User: The target is the ArnR1-like winged helix-turn-helix domain-containing protein from Candidatus Bathyarchaeota archaeon.

Target sequence: MNSLRRQVRSRLSIIRDVLKCVKDEGKAPITRIMYGSRIPYDRLEPLLNELISKNILKRIENNGRKYYIITEKGNKLLNEIERFKNVLEKLGLEI

Starting binder: EEEEEDEEELEEEVFREIKEAGIDDVIELFYEFRDSSDEMDKFSILINLVEAIIAARQQAQAASSSSSSSSSISSLIQLAIQALFAFIERFFDQ

The predicted pose of the binder on its target:
């Protein structure tokens, strides 16, 4: 146990993982996001609500199920986070 | 000696250290960051600023071929990035 640092993730890293999961799925149920972000439901749902309140994600309902999609603002944010991650990697740092 | 505004004094100190390190090209980006009111623009300008500082370090290393002056610039860059990273944490979830 030595090469992966998953014990403590910054909030920005968590947001990146959530947004990337939602973008890659196109529309994603919360269970898919839980798997992709490695955040349990009790902590993920408040984060998703916060991202919706900031117009970064949007919730839709289809046949009684809730799905999340990324907005244009969310896409822009994800792109900027990816740029920042690349910059930090050039310095030997992680997000 | 007067200590007034810690926040504004820190920003002026970062500006002064950037100028003393000879990274004049990034000073305009720092002012754009300070003057922007849109948080998505601030985030983009901040990333542009960090990228410009890294590029300036690489140019200084190639031009001088001196490891002692490049290590001084690298230490300044790390401090500036830490201060800017703290700003990002405050804006997004801290």
């Amino acid at each position: 146990m030595n090469s992966l640092r998953r014990q403590v993730r910054s909030r920005l890293s968590i947001i990146r993982d959530v947004l990337k999961c939602v973008k890659d799925e196109g529309k994603a149920p919360i269970t898919r996001i839980m798997y992709g972000s490695r955040i349990p439901y009790d902590r993920l749902e408040p984060l998703l609500n916060e991202l919706i309140s900031k117009n970064i994600l949007k919730r839709i309902e289809n046949n009684g199920r809730k799905y999340y999609i990324i907005t244009e603002k969310g896409n822009k944010l994800l792109n900027e986070i990816e740029r920042f991650k690349n910059v930090l990697e050039k310095l030997g740092l992680e997000i | 000696e007067e200590e007034e505004e810690d926040e504004e004094e820190l920003e002026e100190e970062v500006f002064r250290e950037i100028k003393e390190a000879g990274i004049d090209d990034v000073i305009e980006l720092f002012y754009e960051f300070r003057d922007s009111s849109d948080e998505m623009d601030k985030f983009s300008i901040l990333i542009n600023l960090v990228e410009a500082i890294i590029a300036a370090r690489q140019q200084a290393q190639a031009a001088s071929s001196s490891s002692s002056s490049s290590s001084s610039i690298s230490s300044l860059i790390q401090l500036a990035i830490q201060a800017l990273f703290a700003f990002i944490e405050r804006f997004f979830d801290q």

Advisor: Every structure and binding outcome here comes from computation, not from experiment.

User: What does I81V+L84T+I88L do to the binder?

Advisor: On binder helix 4, I81 touches target L88, I88 touches target L12 and F84, and L84 has no steady partner. The variant is a far better predicted binder and becomes the incumbent. V81 still meets target L88, T84 gains target F84, and binder L88 keeps target L12. Smaller or reshaped side chains may seat the helix more closely on this hydrophobic patch, though no single mutation can be credited.

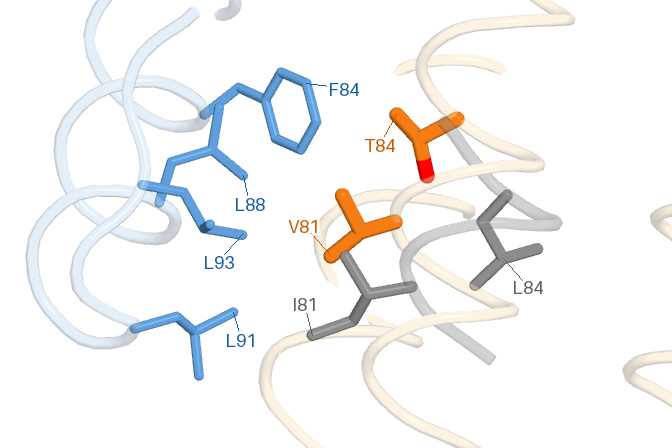
I81V and L84T near target F84 and L88, with old side chains gray, new ones orange and target residues blue. The close-ups each come from a single predicted structure, whose polar contacts are dashed; the text goes by what most predictions agree on, which may be fewer bonds.

User: What about M40I+F85D+F92L?

Advisor: M40, on helix 3, lies against target K73, K76 and L77. On helix 4, F85 contacts target F84, L88 and I95, and F92 contacts target R11, I15, L51 and L77. Predicted affinity increases, so this is the new incumbent. I40 keeps the same partners, D85 only grazes target L12 and F84, and L92 rests on target I15. Binder F43 gains target F84 and binder L88 gains target I81, so removing two bulky rings may let other residues settle in.

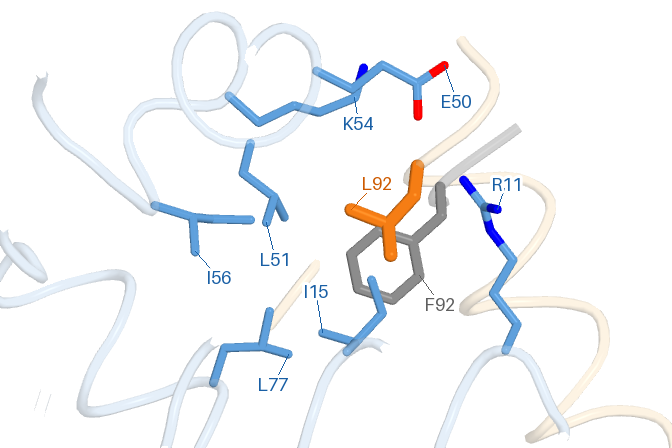
F92L beside target R11, I15, L51 and L77.

User: And E3L+E51M+D93L?

Advisor: E3 has no steady target contact. E51, on helix 3, forms a salt bridge with target R83 and touches target V87. D93, in the tail, pairs with target R11 but lies near the like-charged target E50. Predicted binding is sharply reduced, and the mutations are dropped. No reliable bound arrangement emerges, perhaps because hydrophobic side chains cannot replace either salt bridge.

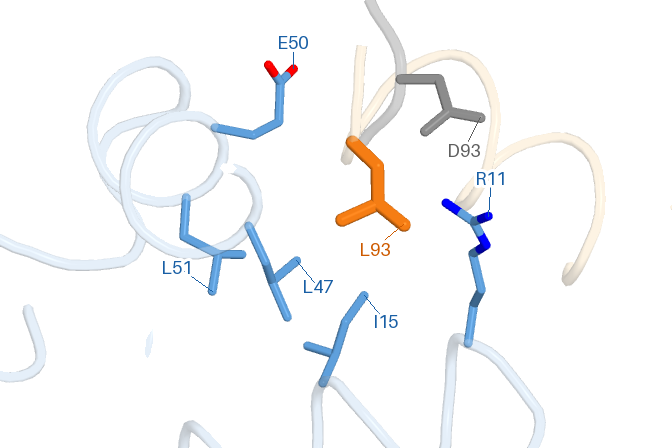
D93L near target R11 and E50.

User: How does E51R+E89I+F91L fare?

Advisor: Besides E51's pairing with target R83, this involves two helix 4 residues: E89 leans on target R11, and F91 lies against target K54 with a backbone hydrogen bond. The predicted effect is strongly negative, and the incumbent stays. The model cannot place the binder confidently. Arginine at 51 could repel target R83, although the other mutations may contribute.

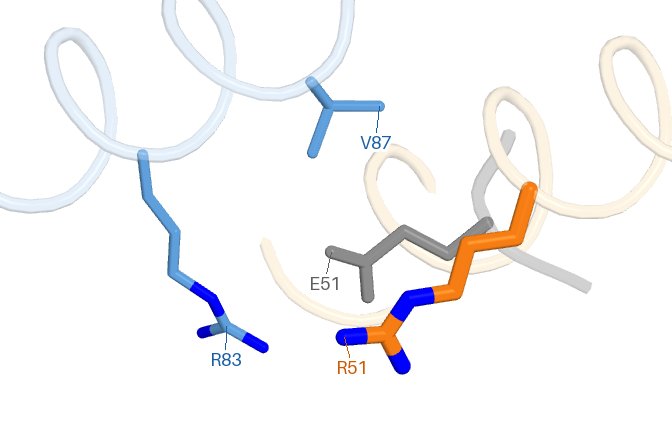
E51R with target R83 and V87.

User: What happens with I40V+I77V+L88I?

Advisor: I40 covers target K73, K76 and L77. On helix 4, I77 meets target L91, and binder L88 meets target L12 and I81. Predicted binding is essentially unchanged, so the incumbent is kept. Both valines retain their partners, I88 holds only target L12, and binder D38 gains a salt bridge to target K73. These sites seem to tolerate small changes in aliphatic shape.

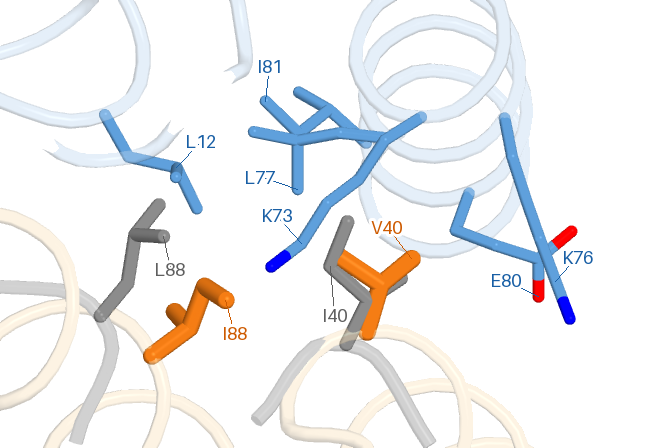
I40V and L88I among target L12, K73, K76, L77 and I81.

User: What about F43Q+N48D+V50L?

Advisor: All are on helix 3. F43 spans target L77, E80, I81 and F84, N48 hydrogen-bonds to target R83, and V50 brushes target V87. This is a much poorer predicted binder and is set aside. The binder shifts, Q43 scarcely reaches target E80, and the links from binder D41 and S44 to target K76 and E80 disappear. D48 forms a salt bridge with target R83 and L50 packs against target V87, but these apparently cannot offset losing the ring.

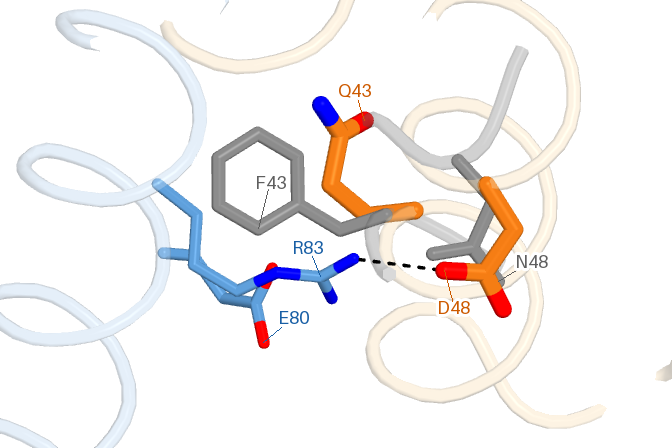
F43Q and N48D near target E80 and R83.

User: How about S44R+E51R+F91L?

Advisor: S44, on helix 3, hydrogen-bonds to target E80, while E51 pairs with target R83 and F91 rests on target K54. Predicted affinity decreases steeply, leaving the incumbent in place. The complex has no dependable pose. E51R and F91L have now twice appeared together with this result, so R44 need not be the cause.

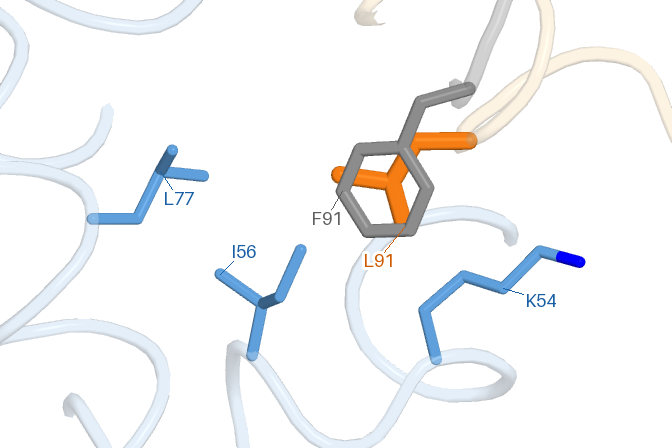
F91L beside target K54, I56 and L77.

User: What does F43K+I54Y+F91K do?

Advisor: F43 sits on the patch around target L77 and F84, I54 on helix 3 touches target L91, and F91 meets target K54. The combination is expected to hurt badly and is discarded. No confident complex is found. Lysine at 43 would put a charge on a largely hydrophobic surface, and lysine at 91 could repel target K54.

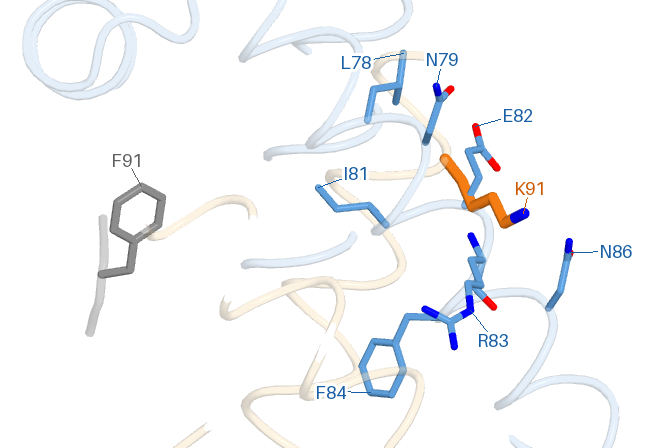
F91K overlaid on the incumbent's pose, with target I81, E82, R83 and F84.

User: And N48H+F91I+L92I?

Advisor: N48 bonds to target R83, F91 to target K54, and L92 touches target I15. Predicted binding is greatly reduced, so the incumbent stands. The binder's placement is uncertain, leaving no contacts to interpret. Two adjacent beta-branched residues might unsettle the end of helix 4.

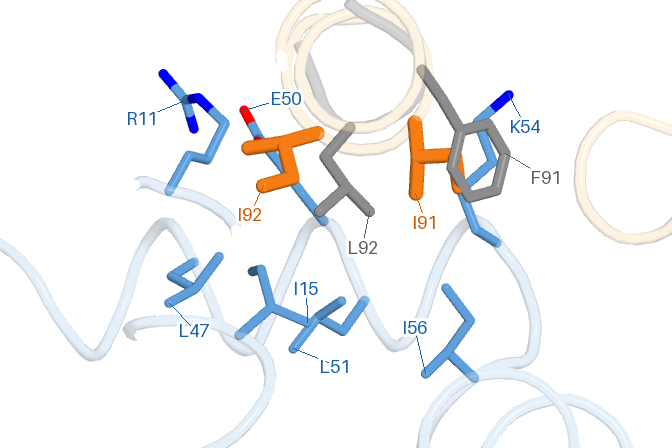
L92I and F91I near target I15, L51 and K54.

User: What about V26A+I45H+A80G?

Advisor: These lie on binder helices 2, 3 and 4, respectively, and none has steady contact with the target. The predicted effect is positive, and the variant becomes the incumbent. The new residues make no steady contact either. Binder D93 no longer sits close to the like charge of target E50, but that also happens with I40V+I77V+L88I without a gain, so the contacts do not explain this result.

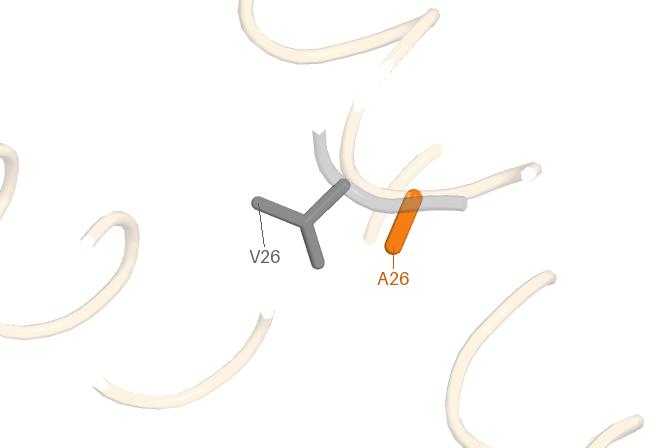
V26A, with no target residue close enough to show.

User: How does N48Y+E51Y+D93K compare?

Advisor: N48 and E51 both engage target R83, while D93 now only skims target E50. The variant is a far poorer predicted binder and is not kept. It has no trustworthy bound pose. Two large tyrosines may crowd target R83 while removing the negative charge that pairs with it.

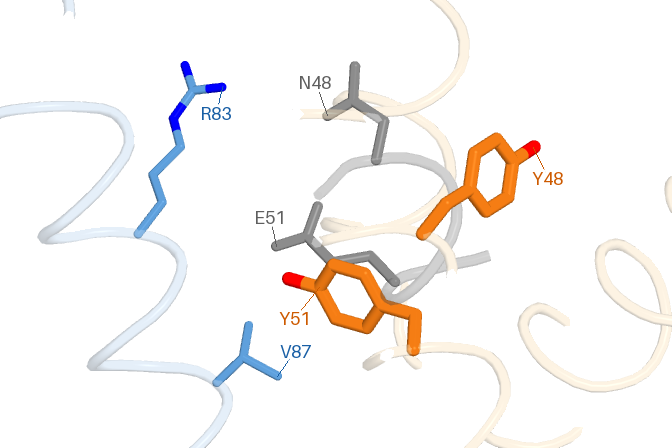
E51Y and N48Y beside target R83 and V87.

User: What about I47V+N48H+I54M?

Advisor: Along helix 3, I47 contacts target E80, R83 and F84, N48 bonds to target R83, and I54 meets target L91. Predicted affinity stays about level, and the incumbent remains. V47 loses target E80, H48 keeps the hydrogen bond, and M54 extends to target V87 and K90 as well as L91. Gains and losses may cancel. Histidine is tolerated here, which points toward positions 91 and 92 as the trouble in N48H+F91I+L92I.

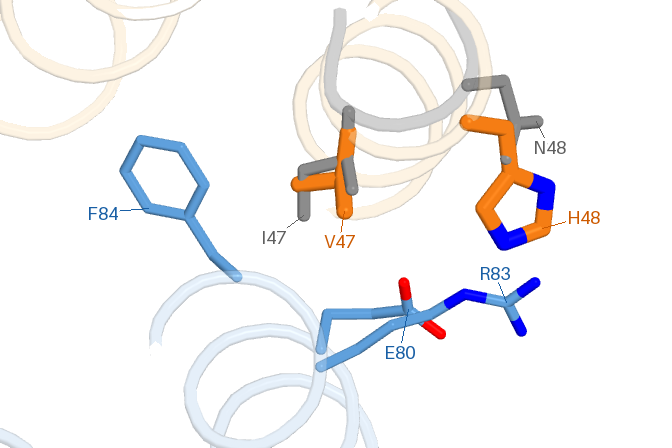
I47V and N48H against target E80, R83 and F84.

User: And S44V+N48E+D93R?

Advisor: S44 hydrogen-bonds to target E80 and, through a backbone bond, to target R83. N48 also bonds to target R83, and D93 grazes target E50. Predicted affinity decreases, so the incumbent is retained. V44 touches target E80 without a hydrogen bond, E48 finds no steady partner, and R93 remains peripheral. Binder F43 also loses target E80 and F84, suggesting that the small polar residues help hold helix 3 in place.

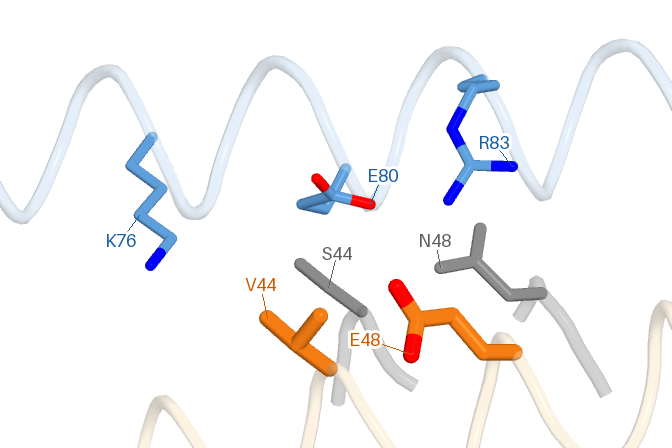
S44V and N48E near target K76, E80 and R83.

User: What happens with F43H+T84L+D85S?

Advisor: F43 covers target L77, E80, I81 and F84, and binder T84 and D85 both touch target F84. The predicted effect is heavily negative, and the variant is dropped. L84 and S85 still reach target F84. H43 hydrogen-bonds to target E80 but leaves the hydrophobic partners, and binder I40 loses target L77. As with glutamine, a more polar residue at 43 seems a weak substitute, though undoing L84T may also matter.

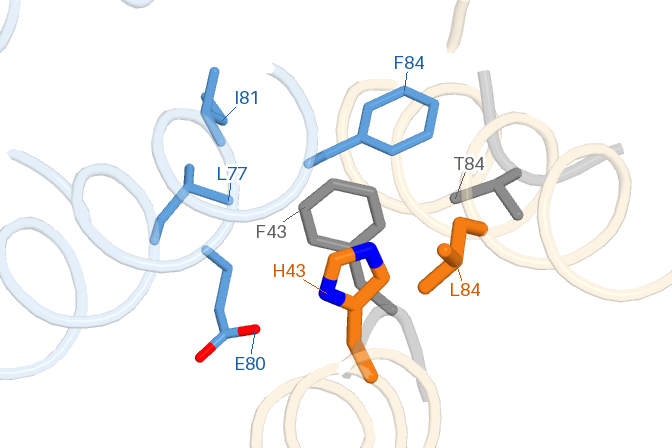
F43H and T84L with target L77, E80, I81 and F84.

User: How about D41M+E51R+L92I?

Advisor: D41, on helix 3, forms a salt bridge with target K76, E51 forms one with target R83, and L92 contacts target I15. These mutations are expected to hurt considerably, so the incumbent holds. No convincing pose emerges. This time E51R comes without F91L, which strengthens the suspicion of charge repulsion, although L92I has also appeared in a variant with an uncertain pose.

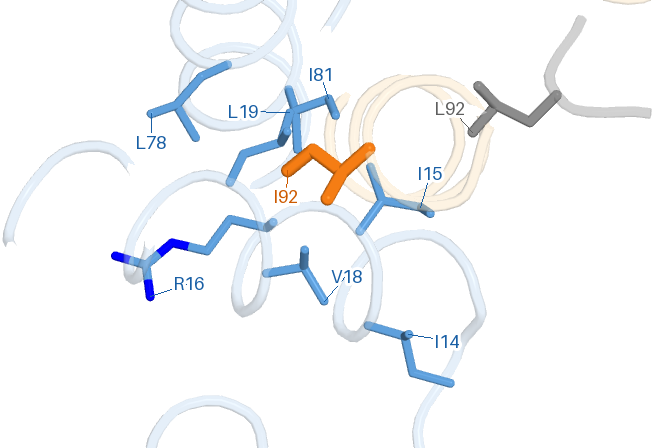
L92I overlaid on the incumbent's pose, near target I14, I15 and L19.

User: What does I40M+F91I+D93G do?

Advisor: I40 lies on target K73, K76 and L77, F91 packs against and bonds to target K54, and D93 is just within reach of target E50. Predicted binding is markedly reduced, and nothing is carried forward. M40 keeps the same partners, and G93 brushes target E50 and K54. I91 touches target K54 without the backbone bond, and binder F43 loses target F84. The ring at 91 may help position the whole binder, but its role is not isolated.

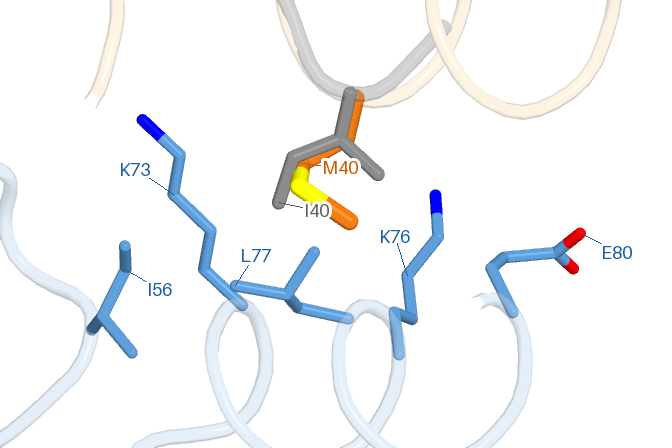
I40M beside target K73, K76 and L77.

User: And D41E+V50T+D93K?

Advisor: D41 pairs with target K76, while V50 and D93 lightly touch target V87 and E50, respectively. Predicted binding is roughly unchanged, so the incumbent stays. E41 only grazes target K76, and T50 and K93 remain marginal. The salt bridge at 41 therefore looks dispensable. Tolerance of K93 also points to the tyrosines as the problem in N48Y+E51Y+D93K.

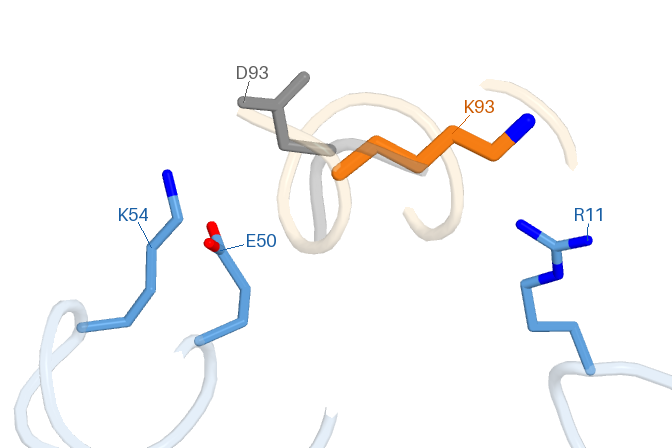
D93K near target R11, E50 and K54.

User: Which design is best overall, and what does this target want?

Advisor: The best carries I81V+L84T+I88L, M40I+F85D+F92L and V26A+I45H+A80G. It is a far better predicted binder than the start, with a confidently modelled interface.

Final binder: EEEEEDEEELEEEVFREIKEAGIDDAIELFYEFRDSSDEIDKFSHLINLVEAIIAARQQAQAASSSSSSSSSISSLIQLGVQATDAFLERFLDQ

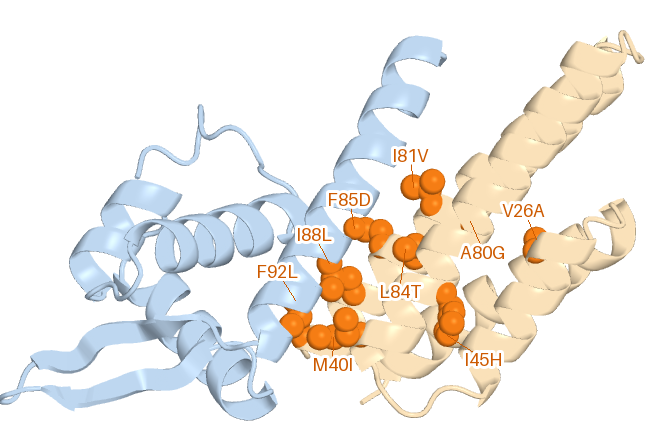
The final complex, with the target pale blue, the binder pale orange and side chains that differ from the start as orange spheres.

The predictions favor hydrophobic packing from binder helices 3 and 4, supported by a few polar links. On helix 3, they favor F43 across target L77, I81 and F84, with aliphatic side chains at 40, 47 and 54. The polar links are small S44 at target E80, a hydrogen-bonding asparagine or histidine at 48, and negatively charged E51 at target R83.

On helix 4, they favor modestly sized side chains: binder V81, T84 and D85 around target F84, leucine or isoleucine at 88 against target L12, and L92 against target I15. The exception is aromatic F91 at target K54. Binder positions 41, 50 and 93 appear more forgiving.

The changes to avoid are polar or charged residues at 43, loss of the acid at 51, and loss of the ring at 91. Every variant altering one of these is a much poorer predicted binder, although each also carries other mutations, so the individual roles remain inferences.